The surface this nanobody covered on its target, a nitroreductase family protein, was made mostly of loops. One ran near the N terminus, another was rich in proline and histidine, and a third lay toward the C terminus, with a short hydrophobic strand completing the site.

Target sequence: MNVMEAIAKRQSCRAYTGEQITQEELSVILKAANAAPVGKGSYEDVKLTVIQNSSLLTKLDKAAEEMLRGQVPHPMPHPTYEAPTLILVTVKPQEGPLAGVPYCNASCIMENMWLAATELGLGSVFLMGVAMAFSGNKELSDEAKIPEGFAPVALLAVGKPAQPLKDRELTDTKIVVEFV

Starting nanobody: EVQLVESGGGVVQPGGSLRLSCAASGFTLSNFIMYWYRQAAGIERELIASITRRGNTRYVKSVKGRFTISRDNSENTMYLQMNSLRAEDTGLYYCAKFEANPDDGPDFGDFPPLYWGQGTLVTVSS

Predicted complex (target, then binder):
Amino acid sequence: MNVMEAIAKRQSCRAYTGEQITQEELSVILKAANAAPVGKGSYEDVKLTVIQNSSLLTKLDKAAEEMLRGQVPHPMPHPTYEAPTLILVTVKPQEGPLAGVPYCNASCIMENMWLAATELGLGSVFLMGVAMAFSGNKELSDEAKIPEGFAPVALLAVGKPAQPLKDRELTDTKIVVEFV
Amino acid sequence: EVQLVESGGGVVQPGGSLRLSCAASGFTLSNFIMYWYRQAAGIERELIASITRRGNTRYVKSVKGRFTISRDNSENTMYLQMNSLRAEDTGLYYCAKFEANPDDGPDFGDFPPLYWGQGTLVTVSS
């Protein structure tokens, strides 16, 4: 699959068969994450946690559901969609004019992982609200091995899609472009 | 084409029972997390029950112990058994799933659009 085909197929997957991804598939996804640009090459300011333990997956799903219940118009049961793998991205926060850099780093990492999963024929989805379940929850943060001084940003849910991924038509009309 | 068709609603006395059905087509129901929602007049739709791909069920406090969600994979149909019905259970009952990937590019997956059936009316009155 070439890069433009992966970009066209990349989509939010909210239904998984429950089959776990292979170690080879996971390795490709983690290599894609490791290849993402990071400000000043400070990769020590990013940490990933791969969550495949069913007890922790269930705990996170329930904690996220409870936290989101007060935040959205429709209560969100099962906000992790029973994906068999979650990859949590955490960053060391920065202050002042560089405060945005950690989130840029996390976004590049997330998109590389998402495109790699798509190229492998896996379903995946970017979860930001679920990452907030760790805030103020020391037990959950410790189980996910979030280092002191690191903040959760997002998770990539990954698994075998329950329905085939669709080809999408690429467009150039959603974002306003000005030429100078 | 994805379709969800609810049925089994009707008029029942307090303490009575009803069994709602959600017939699915265009997808395999057992591969999805499925939901029951209800809507009383003048109120937003509320989640009442869910069943996961693995068959795990969850219920909101107001219906737990009285309602049972189940499915029949051979008929591609989900059910809601409602017992010990109360006047506050009156409303339109919808089955739902999160919509799969929309064609309009990426979204953050925490706020998916929902796909709904037409609803079936349950009236609990003396």

All structures and binding effects here came from computation, not from experiment. Residues are numbered sequentially along each chain, without an antibody numbering scheme. In each trial, a script made substitutions in the best design so far, called the template.

## Trial 1: S50G + N101P + G105Q

With S50G + N101P + G105Q, the binder ended up with weaker predicted binding. In CDR2, S50 had rested against target P77 and hydrogen-bonded to target H78, while N101 and G105 in CDR3 had only grazed the target. The variant could not be placed reliably, so its contacts were unknown and no single substitution could be blamed.

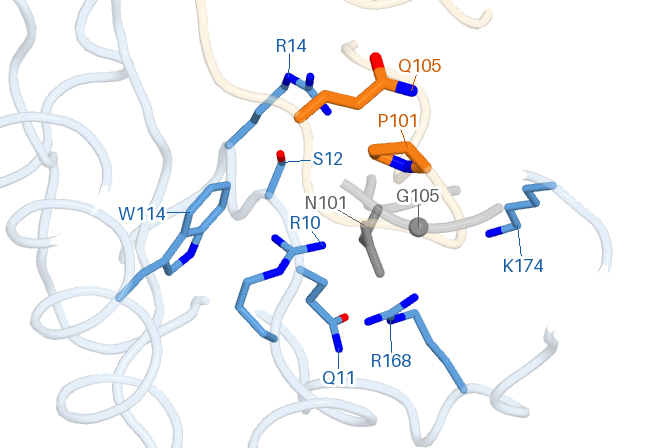
G105Q and N101P, laid onto the earlier pose near target R10, S12 and K174, with old side chains in gray, new ones in orange and target residues in blue. Throughout, dashed lines are the polar contacts of just the one model drawn; the text follows the consensus of the predictions, so the two can differ.

## Trial 2: N31Y + E99Y + P106Q

With N31Y + E99Y + P106Q in place, the target was predicted to be engaged about as well as by the template. Binder Y31 added target T17 to an existing contact with A162, Q106 hydrogen-bonded to target S12, and position 99 stayed marginal. Binder R53, however, lost its hydrogen bonds to the backbone of target Y16 and T17. Gains and losses may have cancelled, and the template was kept.

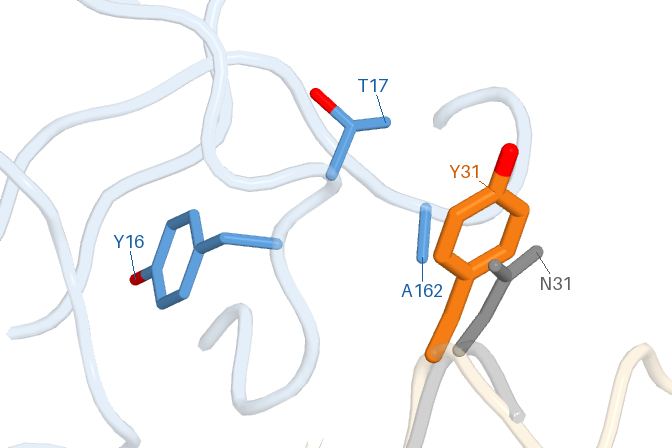
N31Y beside target Y16, T17 and A162.

## Trial 3: N31W

Judged against the template, the N31W variant's computed hold was neither firmer nor looser. Tryptophan at this CDR1 position leaned on target A162, just as asparagine had. The larger side chain found no new partner, and it was not carried forward.

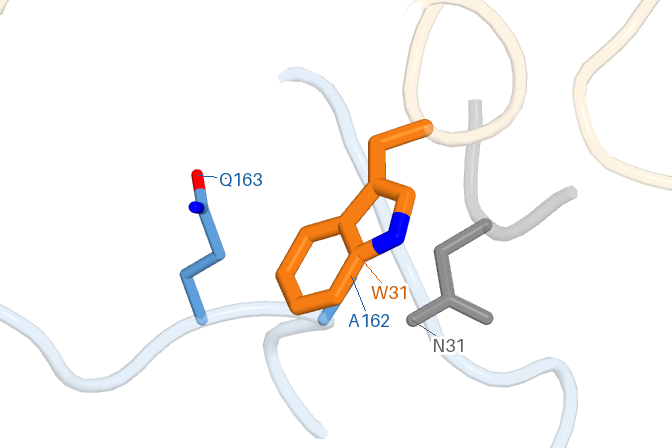
N31W next to target A162 and Q163.

## Trial 4: I33V

The model said I33V greatly weakened the interface. In CDR1, I33 had packed against the rings of target H78 and Y81, and with valine there was no dependable pose to inspect. Valine is only one carbon smaller, which suggested that this patch needed the full reach of isoleucine.

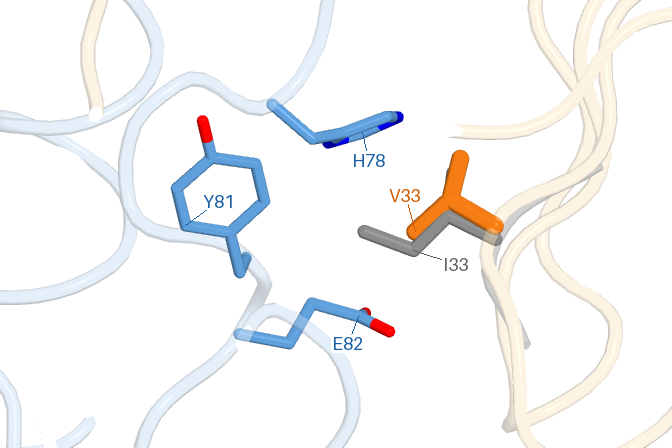
I33V with target H78, Y81 and E82.

## Trial 5: D110G

D110G was predicted to leave the binder far better able to bind the target. The CDR3 aspartate had hydrogen-bonded to the backbone of target M128, G129 and V130. With glycine the pose shifted, and position 110 merely brushed the target loop from V72 to M76.

In the new arrangement, binder D107 paired its backbone with target F126, M128 and G129, and binder P106 lay against target F126 and M128. Some contacts disappeared, including a hydrogen bond from framework Y37 to target P75. Glycine's small size and flexibility probably let CDR3 settle into a better fit. This variant became the template.

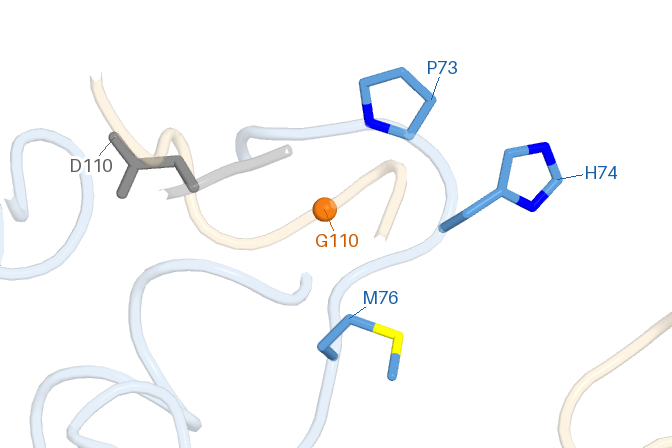
D110G near target P73, H74 and M76, with the old binder laid onto the new pose.

## Trial 6: D104P

As for D104P, the binder ended up binding far worse in the prediction. In CDR3, D104 had formed a salt bridge with target R14 and a backbone hydrogen bond to target S12, whereas proline only skimmed S12. Binder E99 and A100 also lost their links to target K166. Proline removes the charge and restricts the backbone, and either effect could have unsettled the loop.

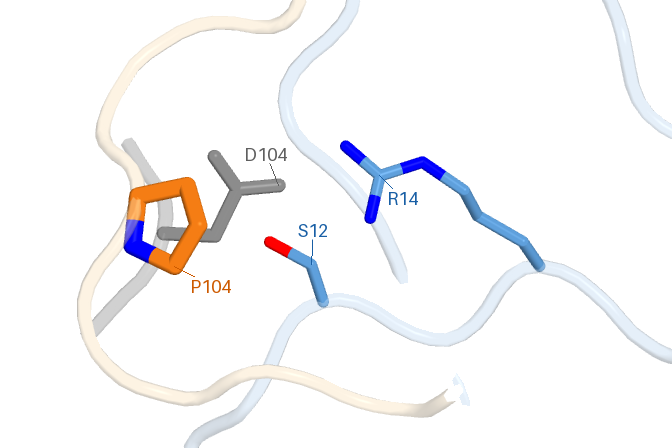
D104P beside target S12 and R14.

## Trial 7: I33T + F98M + P106V

With I33T + F98M + P106V in place, modelled engagement of the target was far worse than the template's. Binder T33 lost target Y81 and hardly reached H78. In CDR3, M98 kept target R14 and Y81 and added M76, while V106 retained target F126 and M128. Position 33 was the likeliest culprit given trial 4, though the combination could not prove it.

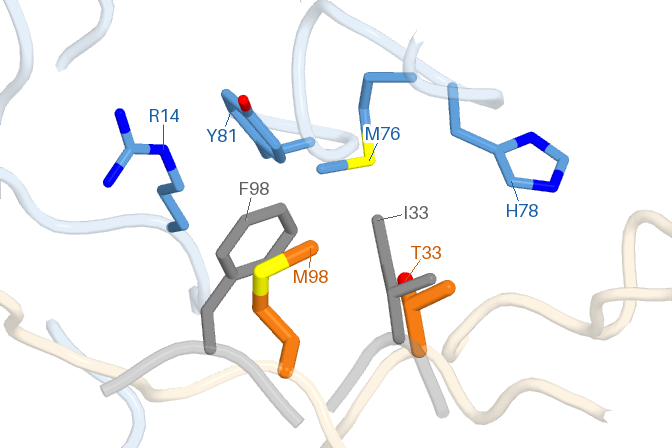
F98M and I33T among target R14, M76, H78 and Y81.

## Trial 8: I33T + S50M + D107Y

Compared with the template, the I33T + S50M + D107Y variant had a far looser predicted hold. Besides its backbone pairing, binder D107 had made a salt bridge to target R14 and a hydrogen bond to target Y81. Tyrosine kept only glancing contact with target R14 and G129.

The pose shifted, taking binder T33 and M50 away from target H78 and leaving both against P77, while binder F32 lost its packing. A bulky neutral ring was plausibly a poor replacement for the aspartate, but the other substitutions may have shared the blame.

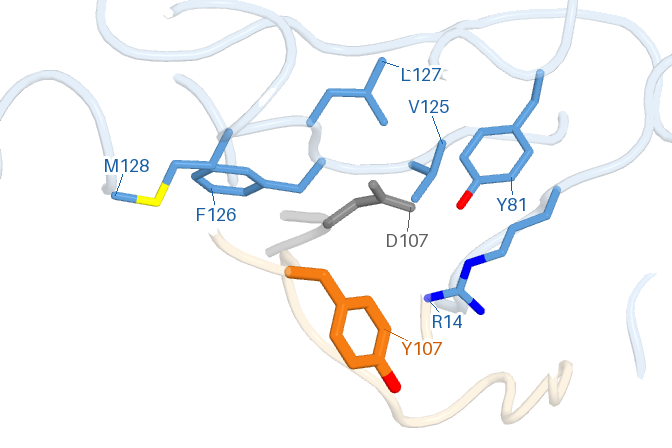
D107Y with target R14, Y81 and V125 through M128.

## Trial 9: N56R

According to the model, N56R left the interface about as strong as before. In CDR2, N56 had sat at the fringe of target H78 and E82. Arginine brought a positive charge near target K62, normally an unfavorable pairing, but its flexibility may have softened the repulsion. The template did not change.

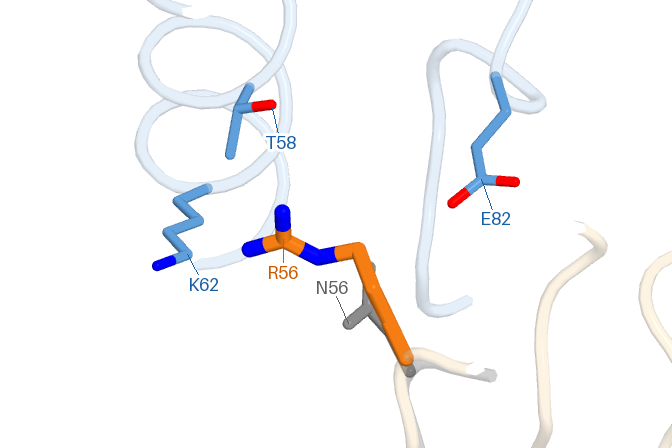
N56R near target T58, K62 and E82.

## Trial 10: N31Y + F32Y + R54T

The N31Y + F32Y + R54T variant was expected to be better able to bind the target. In CDR1, Y31 packed against target T17 and A162, where asparagine had made little contact. Binder Y32 stayed on target A15 and A162 and hydrogen-bonded to Q163. In CDR2, T54 preserved the backbone hydrogen bond to target E82 and added one from its hydroxyl.

These gains apparently outweighed the loss of links from binder E99 and A100 to target K166. No substitution could claim sole credit, and N31Y had already appeared in a neutral combination. All three entered the template.

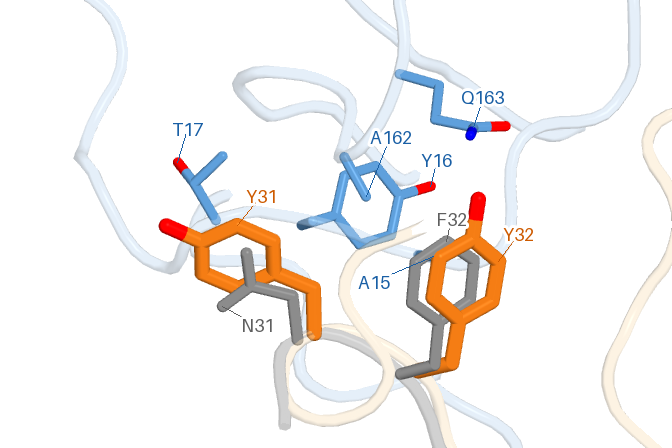
F32Y and N31Y beside target A15, T17, A162 and Q163.

## Trial 11: N56R + R58Y + P113D

As for N56R + R58Y + P113D, predicted binding ended up about where it had been. Binder R56 replaced a hydrogen bond to target E82 with salt bridges to D61 and E82. Nearby, binder Y58 kept target P77 but gave up H78 and the salt bridge to E65, and D113 in CDR3 found no lasting partner. The charge pairings may simply have traded off, and the template stood.

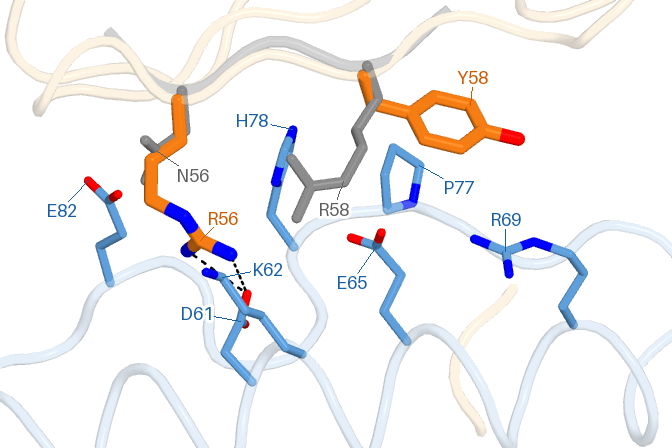
R58Y and N56R among target D61, E65, P77, H78 and E82.

## Trial 12: F108M

With F108M in place, the target was engaged less well in the model than by the template. Both side chains at this CDR3 position lay against target M128, but binder D104 lost its packing and backbone hydrogen bond with target S12. The rigid ring may have braced the loop better than flexible methionine did.

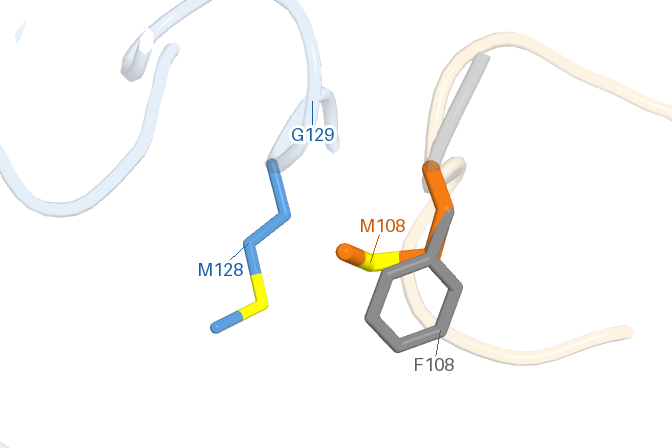
F108M next to target M128 and G129.

## Trial 13: T28P

Judged against the template, the T28P variant's predicted grip was essentially unchanged. T28 in CDR1 had made no consistent contact, and proline reached target Q163. Meanwhile, binder R53 lost touch with target G18 and the backbone of E82, perhaps offsetting the gain. The proline was not kept.

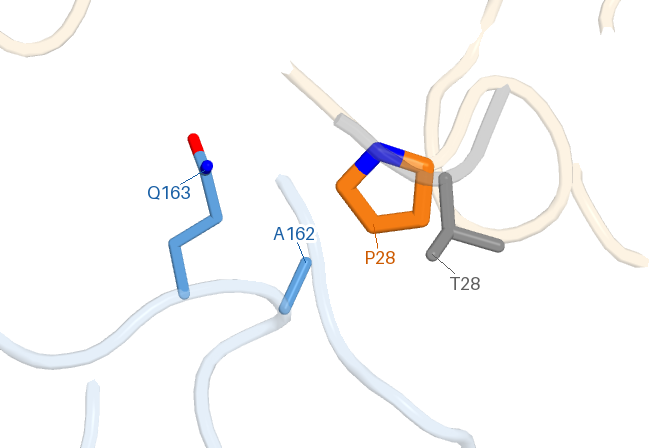
T28P near target A162 and Q163.

## Trial 14: T52S + A100D + D104P

The model said T52S + A100D + D104P weakened the interface. In CDR2, S52 kept the hydrogen bond to target E82 but no longer packed against it. Binder D100 only grazed target Q163, and P104 again gave up the bonds to target S12 and R14. Binder Y32, S50 and N56 lost hydrogen bonds too. D104P probably contributed, given its effect alone.

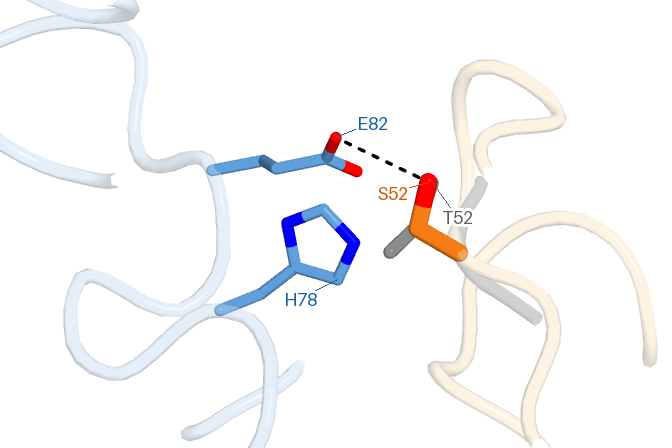
T52S beside target H78 and E82.

## Trial 15: N56R + A100D + G105E

N56R + A100D + G105E was predicted to leave the binder less able to bind the target. Binder R56 formed salt bridges with target D61 and E82, but the new CDR3 acids made only faint contact, like the residues they replaced. Hydrogen bonds from binder Y32, P102 and D104 to target Q163, R10 and S12, respectively, disappeared. Since N56R alone had been neutral on an earlier template, the acids were the likelier cause.

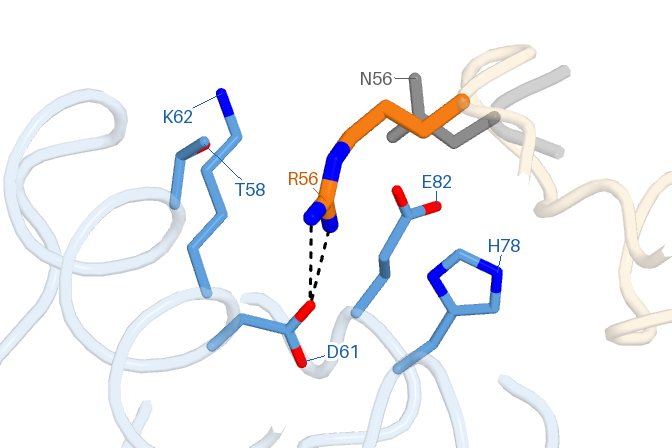
N56R with target D61, K62, H78 and E82.

## The final design and what the target favored

The best design was the one from trial 10, carrying N31Y + F32Y + R54T + D110G. It had a confidently modelled interface and was predicted to bind far better than the starting nanobody.

Final sequence: EVQLVESGGGVVQPGGSLRLSCAASGFTLSYYIMYWYRQAAGIERELIASITRTGNTRYVKSVKGRFTISRDNSENTMYLQMNSLRAEDTGLYYCAKFEANPDDGPDFGGFPPLYWGQGTLVTVSS

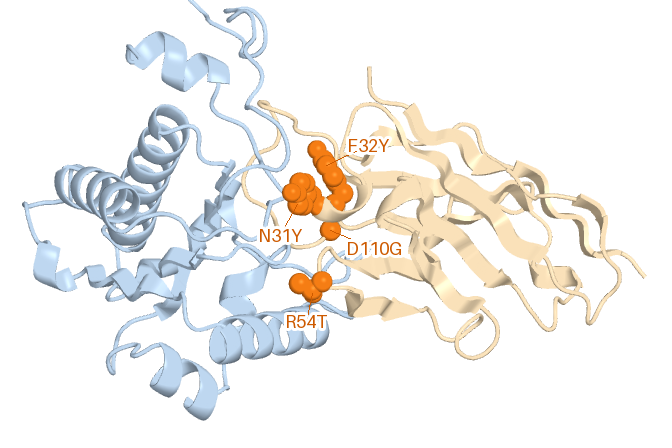
The whole final complex, with the target in pale blue, the binder in pale orange and side chains that differ from the start as orange spheres.

In CDR3, the predictions favored aspartates at 104 and 107 facing target R14, with the backbone of 107 paired along target F126 to G129. They preferred glycine to aspartate at 110, and phenylalanine to methionine at 108, against target M128. Binder D103 also formed salt bridges with target R168 and K174, though it was never varied.

In CDR1, they favored isoleucine at 33 against target H78 and Y81. Tyrosines at 31 and 32, near target A162, were favored as a set with threonine at 54. That threonine joined the small hydroxyl-bearing S50 and T52 of CDR2 in hydrogen-bonding around target H78 and E82.

The predictions argued against a smaller side chain at binder position 33 and proline at 104. With less certainty, because these changes came in combinations, they also disfavored replacing S50 or D107 and adding acids at 100 or 105. A new contact alone, as at binder position 28, was not enough to improve predicted binding.